Redesigning a three-residue-wide idea of contact: a minibinder against a cyanobacterial DUF4326 protein, swap by swap

The target is a DUF4326 domain-containing protein from Cyanophyceae, and the sequence shown may be one domain of it. The binder is a minibinder of 86 residues.

Target sequence: MNLQLMNGKVTGFVGKNKIYIGRENRRYQLAPSPLANPYVIGRDGNRTEIIAKYRLWLWHNIQHWQKTRELNPVIEELLNICERLSQGQSLIFTCWCSPKACHGEVLIRCVHWMMQQDFTS

Starting binder sequence: QSVAEIATHLASQRALMFMKRAKRAGLSKEEIDNGIAAFKEVKNLLIAGKASDKELERVARKYLGKKGQKIFLANARELLRRFRAQ

Modelled complex:
């Protein structure tokens, strides 16, 4: 599995194998990702706190989907990412934060977990 | 990487794609759960060296109605193809 996190200012935010994971940015004409962190530094805590909140929020979405089989944009995007990785694609998540810590690190670990799980069990 | 590990990984990924497509097609939670059980049986057939197109069709009929069979078989045939390419 080949999945990386890069600052979009370094590699560009969009492209064939790039997945933007940030909030709407009108200056760059970037639509909001369903995987963006819904928690804002300052408003919802410091960087560490909002990343922890993102982890719980993401896990809640997954648990809800496992129990109900309901799709929402978060789950649809996660499943699309898993499909592309299973096809052998190399993917880059693009964010604004790297090398500073951000929700993209949580997201990579989540996708790694999904690729290692046995969903037939 | 063992045969069992390969079969499990491939079946799990095809089951994820089945769940997405089945929900989009309007299948119920029960119908989706039955499809997941079908992929578990396919995984076990792969591990046993007994998987074939005929067996995939039998599993589809065992677990699913007509609409679910179509979605399942598209994913299960891809699973078998990828497994054989290992």
């Amino acid at each position: 599995m080949n999945l990386q996190l890069m600052n979009g200012k370094v590699t560009g935010f969009v492209g064939k194998n790039k997945i933007y994971i940030g909030r709407e940015n009108r200056r760059y004409q970037l639509a909001p990702s369903p995987l963006a962190n819904p928690y804002v530094i300052g408003r919802d805590g410091n960087r560490t706190e909002i990343i922890a909140k993102y982890r719980l929020w993401l896990w809640h979405n997954i648990q809800h989907w496992q129990k109900t089989r309901e799709l929402n944009p978060v789950i649809e995007e996660l499943l699309n990412i898993c499909e592309r990785l299973s096809q052998g694609q190399s993917l880059i998540f693009t964010c604004w934060c790297s090398p500073k810590a951000c929700h993209g690190e949580v997201l990579i670990r989540c996708v790694h977990w999904m690729m290692q799980q046995d969903f037939t069990s | 990487q063992s045969v069992a590990e390969i079969a499990t990984h491939l079946a799990s990924q095809r089951a994820l794609m089945f769940m997405k497509r089945a929900k989009r097609a309007g299948l119920s939670k029960e119908e989706i759960d039955n499809g997941i059980a079908a992929f578990k049986e396919v995984k076990n057939l792969l591990i046993a060296g007994k998987a074939s197109d005929k067996e995939l069709e039998r599993v589809a009929r065992k677990y699913l109605g007509k609409k679910g069979q179509k979605i399942f078989l598209a994913n299960a045939r891809e699973l078998l193809r990828r497994f054989r390419a290992q």

Everything here is computed, not measured: the structures are predictions, and each verdict on binding comes from judging those predicted interfaces. Whether any of these proteins binds in reality is unknown.

The site on the target combines helices and loops. One helical stretch includes W65, K67 and T68, and a loop with R69 and L71 follows. A second helical stretch presents E76, L79, N80, C82, E83, S86 and Q87. M114 and M115 lie near the end of the chain, which finishes in a loop running from Q117 to S121. The surface is therefore mixed: greasy and aromatic patches sit beside acids, one prominent arginine and a polar tail.

In the starting design, helix 1 of the binder does most of the work. Its L16 and M19 cover greasy ground around the target's W65, its K20 and R24 pair with the acids E83 and E76, and its S12 hydrogen-bonds to the backbone of the tail. Helix 2 adds D33 against the target's R69, and I36 and K43 at the tail. Helix 4 contributes R82, which reaches the backbone of S86. Each mutant below is compared with the incumbent, the best design so far, which at first is this starting design.

Trial 1. The swap is R24K, on helix 1 of the binder. This mutant outperforms the starting design in silico and becomes the incumbent. R24 forms a salt bridge with the target's E76. K24 keeps that salt bridge and also packs against L71 and E76. A likely reason for the gain is that lysine preserves the positive charge while its chain finds more to rest on.

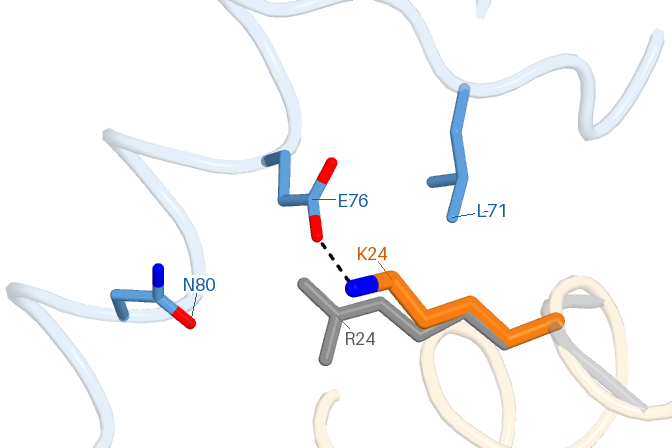
Close-up of R24K near the target's L71, E76 and N80, with the old side chain gray, the new one orange and the target's residues blue. Dashes in these pictures mark polar contacts in a single prediction; the text goes by what most predictions agree on, which may be fewer bonds.

Trial 2. Next comes I36L, on helix 2, facing the target's tail. The predicted effect is negative, so I36 stays. Isoleucine packs against T120, whereas L36 makes only glancing contact with R69, F119 and T120. M19 gains contact with F119, but that does not rescue the mutant. The two side chains are equally greasy and similar in size, so the difference probably lies in shape.

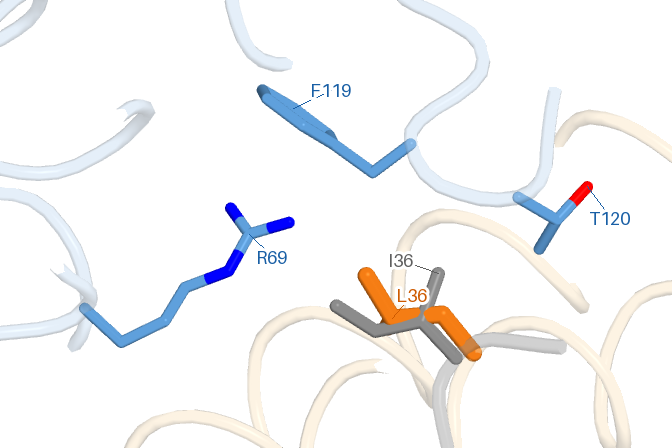
Close-up of I36L beside the target's R69, F119 and T120.

Trial 3. Two helix 1 swaps arrive together: S12T and M19Q. The mutant is predicted to impair binding severely, and neither swap is kept. In the incumbent, S12 hydrogen-bonds to the backbone of the target's Q117 and F119 and touches D118, while M19 lies against W65 and R69. The mutant has no reliably placed interface, so its new contacts cannot be read. Nor can this pair show which swap does the damage.

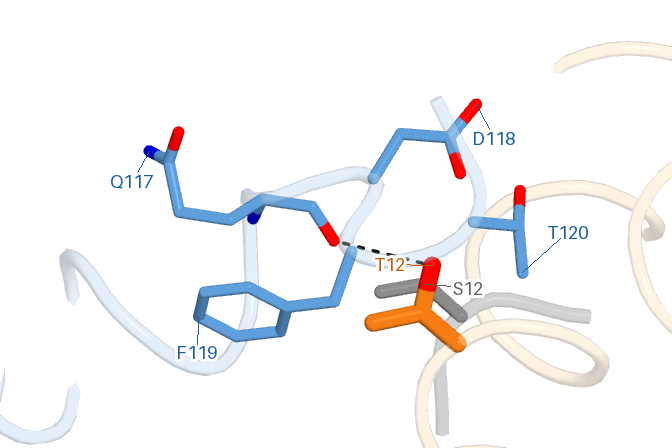
Close-up of S12T beside the target's Q117, D118, F119 and T120.

Trial 4. F39Y changes a helix 2 residue at the edge of the interface. The mutant underperforms the incumbent in silico, and F39 remains. Phenylalanine and tyrosine both only brush the target's T120, so the added hydroxyl finds no new partner. Elsewhere, the binder's K23 loses its packing against R69. These contacts leave the result largely unexplained.

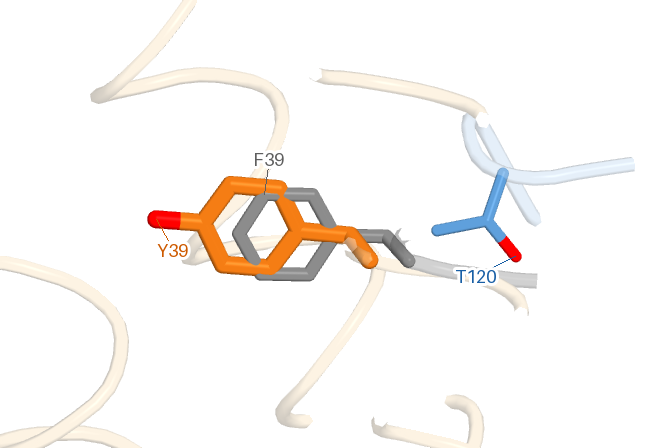
Close-up of F39Y near the target's T120.

Trial 5. I36S returns to the helix 2 position that packs against the target's T120. The predicted effect is strongly negative, and the incumbent is unchanged. The model gives no trustworthy placement for S36, so its contacts are unknown. Serine is smaller and more polar than isoleucine, and the loss of greasy bulk is a plausible cause. The milder setback with leucine, which keeps that bulk, fits this reading.

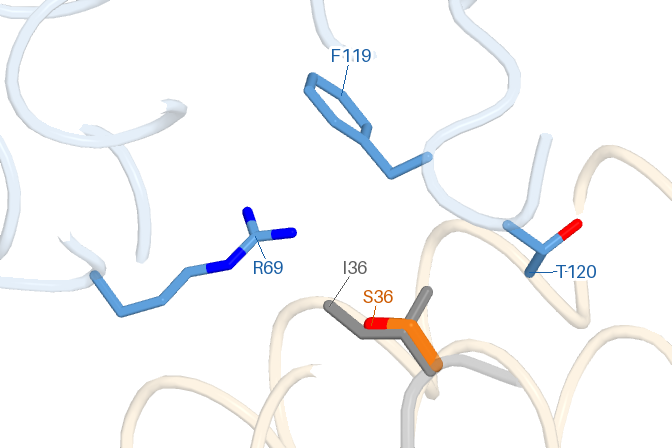
Close-up of I36S, laid onto the earlier design's pose, beside the target's R69, F119 and T120.

Trial 6. D33E and F39Y are combined on helix 2. The mutant falls far below the incumbent in silico, and both swaps are dropped. D33 forms a salt bridge with the target's R69, and F39 skims T120. Glutamate keeps the negative charge but is longer, and the predicted interface becomes too uncertain to interpret. Since F39Y alone does less harm against this same incumbent, D33E probably adds to the loss, though it is never tested by itself.

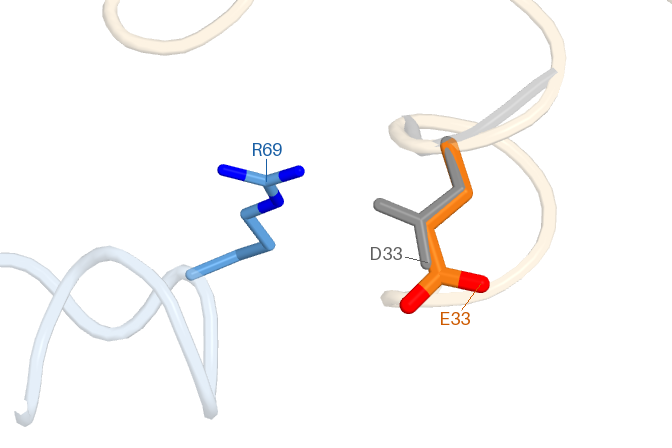
Close-up of D33E, laid onto the earlier design's pose, beside the target's R69.

Trial 7. A15V and K24R are both on helix 1, and the second restores the original arginine. The predicted effect is about neutral, so the incumbent keeps A15 and K24. V15 packs against the target's F119, where alanine only grazes T120. R24 keeps the salt bridge with E76 but gives up the packing on L71 and E76. Nearby, R14 gains a salt bridge with E83 as K20 loses its own. Gains and losses may offset each other, but the pair cannot separate them.

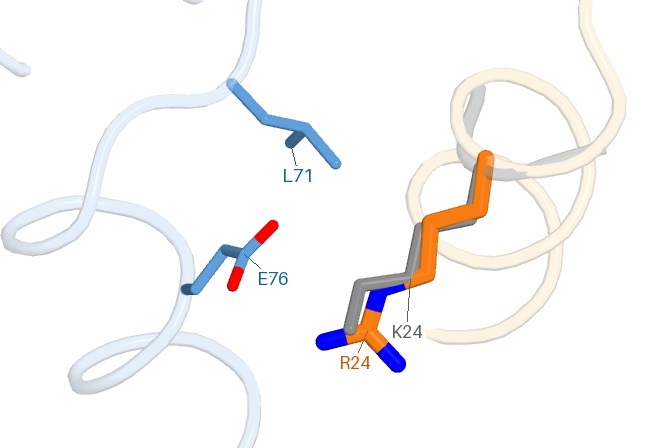
Close-up of K24R beside the target's L71 and E76.

Trial 8. M19Q now appears alone, on helix 1. It is predicted to impair binding severely, and M19 stays. Methionine packs on the target's W65 and R69; the glutamine mutant has no dependable pose to compare. A polar side chain is probably a poor replacement for a greasy one beside an aromatic ring. This swap alone is enough for a large loss, which leaves the role of S12T in the earlier pair unresolved.

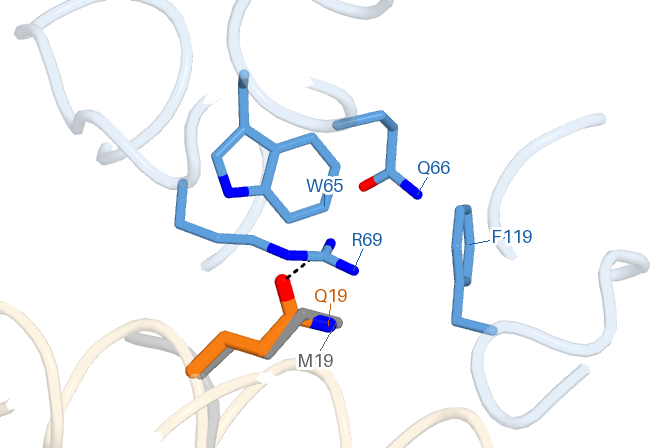
Close-up of M19Q beside the target's W65, Q66, R69 and F119.

Trial 9. K23G removes a whole side chain from helix 1. The mutant outperforms the incumbent in silico and replaces it, now carrying R24K and K23G. K23 packs on the target's R69, E70 and L71 and forms a salt bridge with E70; G23 only grazes L71. In exchange, M17 reaches C82, M19 reaches F119, and K43 hydrogen-bonds to the backbone of T120, while H9 loses its contacts with M115. One possible benefit is that a positive charge no longer sits against the positively charged R69.

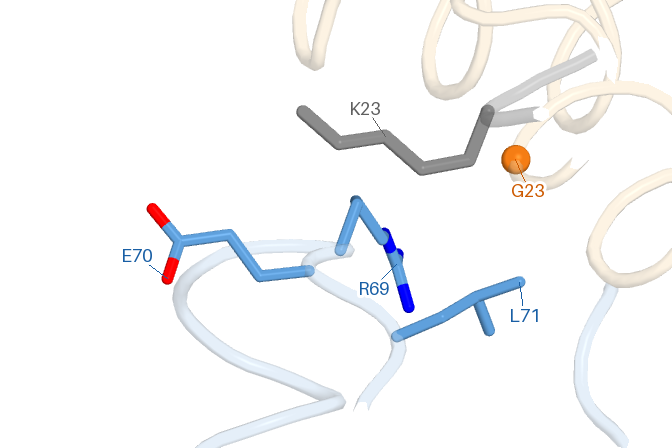
Close-up of K23G beside the target's R69, E70 and L71.

Trial 10. M19H tests another side chain at this helix 1 position. The predicted effect is strongly negative, and methionine is retained. M19 packs on the target's W65 and F119. H19 still packs on W65, adds contact with R69, and hydrogen-bonds to W65 and to the backbone of R69, but its packing on F119 is gone. As with glutamine, the likely problem is a more polar side chain in a largely aromatic setting.

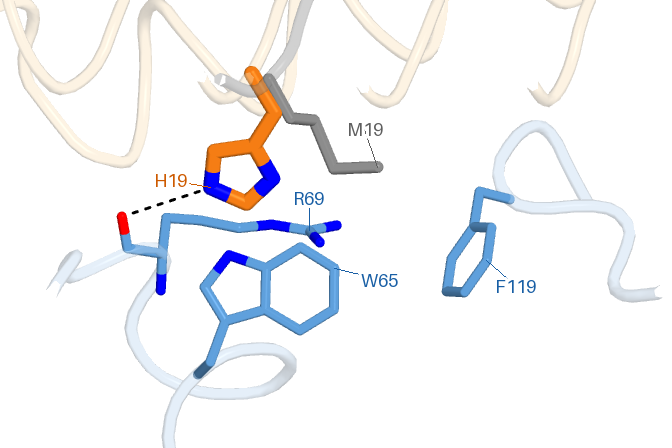
Close-up of M19H beside the target's W65, R69 and F119.

Trial 11. Q13W places a large aromatic residue on helix 1. The mutant underperforms the incumbent by a wide margin in silico, so Q13 remains. Glutamine makes light contact with the target's S86 and M115, while W13 packs on C82, S86 and M115. Yet R14 loses its hydrogen bond to S86, M17 loses C82, and K43 loses the backbone of T120. The bulk of tryptophan may gain local contact at the expense of its neighbors.

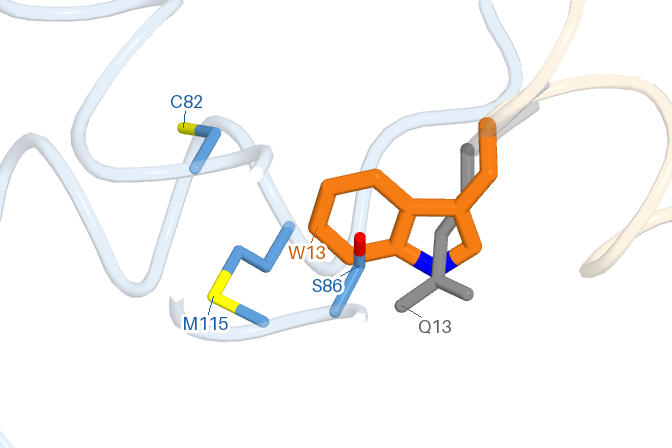
Close-up of Q13W beside the target's C82, S86 and M115.

Trial 12. K20G on helix 1 is paired with D33N on helix 2. Together they are predicted to impair binding, and neither is adopted. K20 packs on the target's L79, hydrogen-bonds to N80 and forms a salt bridge with E83; G20 merely skims L71 and L79. N33 keeps a hydrogen bond to R69 but not the salt bridge. Both swaps remove a charge that faces its opposite, a plausible reason for the drop, although their shares cannot be separated.

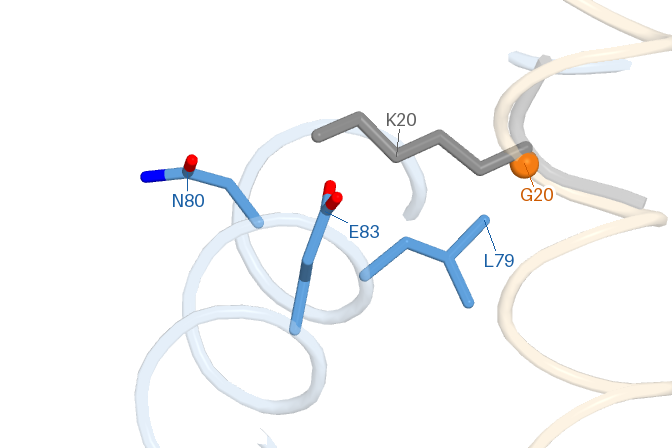
Close-up of K20G beside the target's L79, N80 and E83.

Trial 13. K40L makes a helix 2 position greasy. The predicted effect is strongly negative, and K40 stays. Lysine lies lightly against the target's T120 and S121, and the leucine mutant yields no interface that can be read with confidence. Leucine brings neither charge nor polarity to these two small polar residues, which may be why it suits them poorly.

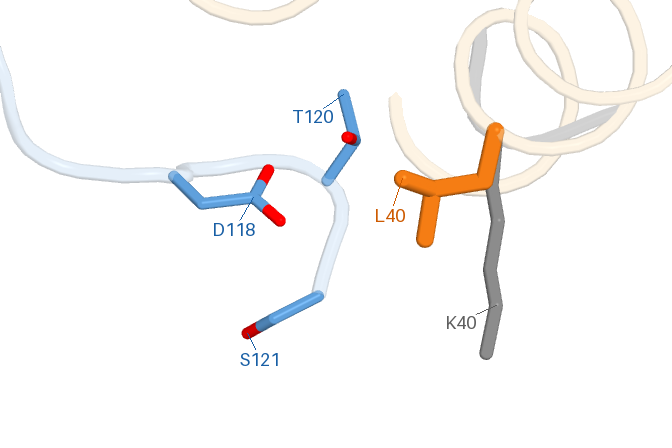
Close-up of K40L, laid onto the earlier design's pose, near the target's D118, T120 and S121.

Trial 14. N44F on helix 2 comes with A74P on helix 4. The mutant is predicted to improve binding and becomes the incumbent, adding both swaps to R24K and K23G. None of the old or new side chains holds a steady contact with the target, and K43 even loses its hydrogen bond to the backbone of T120. The contacts do not explain the gain, and it cannot be assigned to either swap.

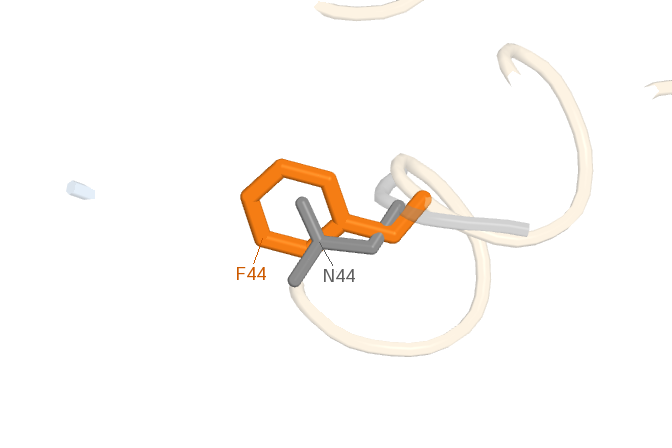
Close-up of N44F, with no target residue near enough to be drawn.

Trial 15. F39L on helix 2 is joined by N75E on helix 4. This mutant outperforms the incumbent in silico and takes its place, keeping both new swaps. L39 brushes the target's T120 much as phenylalanine does, and position 75 has no steady target contact before or after. The binder's L16 gains packing on C82, but nothing links that clearly to either swap, so the credit stays shared.

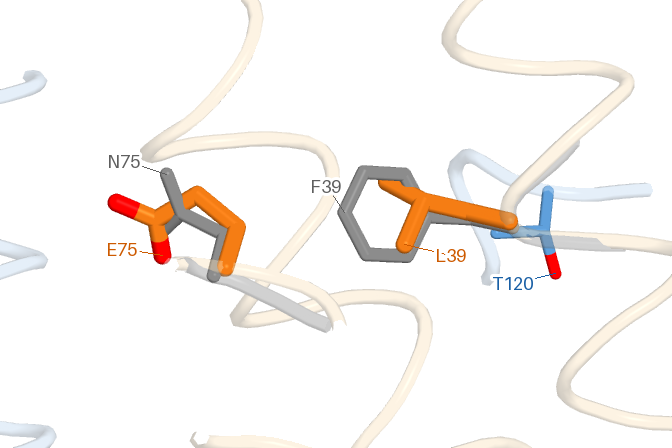
Close-up of F39L and N75E, with the target's T120.

Trial 16. K24H on helix 1 and L39Y on helix 2 are tried together. The predicted effect is negative, and the incumbent keeps K24 and L39. H24 still packs on the target's L71, but it has a hydrogen bond to E76 in place of lysine's salt bridge. Y39 only grazes T120, as leucine does, and L16 loses C82. The weaker charge pairing at E76 may contribute, though the two swaps are not separated.

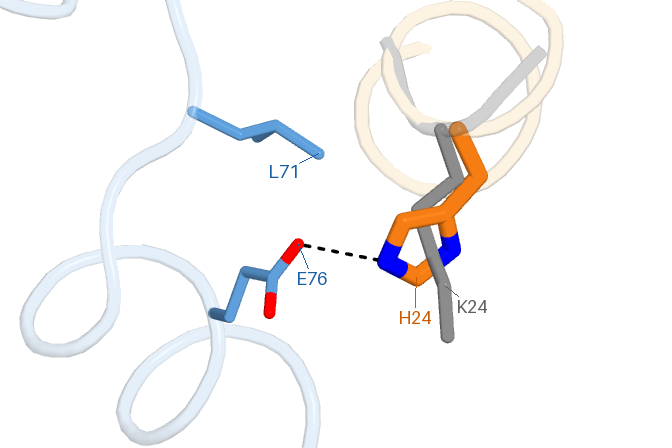
Close-up of K24H beside the target's L71 and E76.

Trial 17. S12H and G23M both enlarge side chains on helix 1. The mutant is predicted to bind far worse than the incumbent, and both are rejected. H12 hydrogen-bonds to the backbone of the target's M114, Q117 and F119 and packs on M115, Q117, D118 and F119, well beyond what serine touches. M23 packs on W65, R69 and L71, where glycine barely meets L71. More contact does not bring a better prediction here; crowding is a possible cause, but neither swap can be blamed alone.

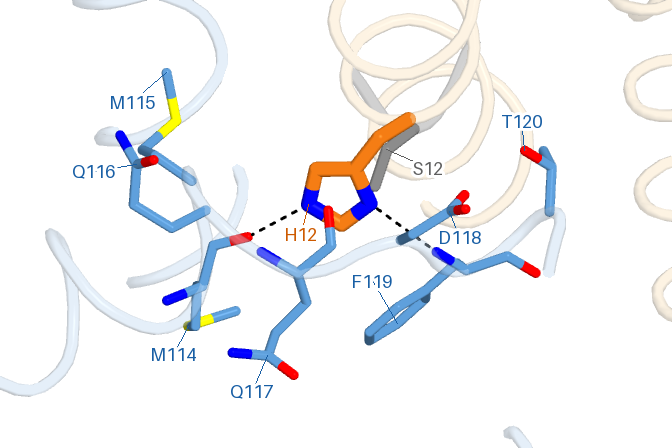
Close-up of S12H beside the target's M114, M115, Q116, Q117, D118, F119 and T120.

The best design overall is the mutant from trial 15, which carries R24K, K23G, N44F, A74P, F39L and N75E. It is predicted to be far better than the starting design.

Final binder sequence: QSVAEIATHLASQRALMFMKRAGKAGLSKEEIDNGIAALKEVKFLLIAGKASDKELERVARKYLGKKGQKIFLPEARELLRRFRAQ

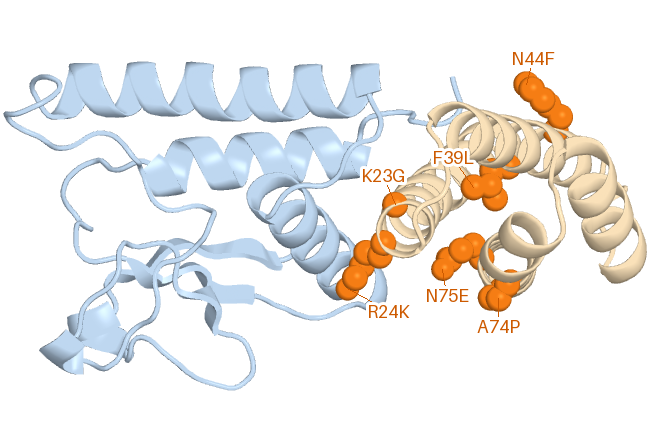
The whole final complex, with the target pale blue, the binder pale orange, and the side chains that differ from the start shown as orange spheres.

What this target wants from a binder, as far as the predictions show, is a closely fitted helix 1 supported by helix 2. The clearest demand is at binder position 19, facing the target's W65, R69 and F119: the predictions favor methionine, and both polar replacements cost a great deal. Position 36, by the target's T120, favors isoleucine; leucine is worse and serine far worse.

Charge matters along the target's acids. At position 24, lysine is favored for pairing with E76 while packing on L71. Arginine loses to it directly, though it breaks even when combined with A15V, and histidine does worse in a pair. Lysine at 20, opposite E83, and aspartate at 33, opposite R69, look worth keeping, but their replacements are tested only in combinations. Lysine at 40 is favored over leucine beside the polar tail.

Small side chains also have a place. Glycine is favored over lysine at 23, and serine at 12 already engages the tail's backbone, although its larger replacements are never tested alone. At 13, glutamine is favored over tryptophan. At 39, tyrosine does worse than phenylalanine; leucine appears in an improved pair, so its own value is uncertain. The gains that arrive with changes at 44, 74 and 75 lack an explanation in the contacts.

The predictions advise against polar groups at 19, lost bulk at 36, and large additions made only to touch more of the target. A new contact is worth having only if the rest of the interface holds.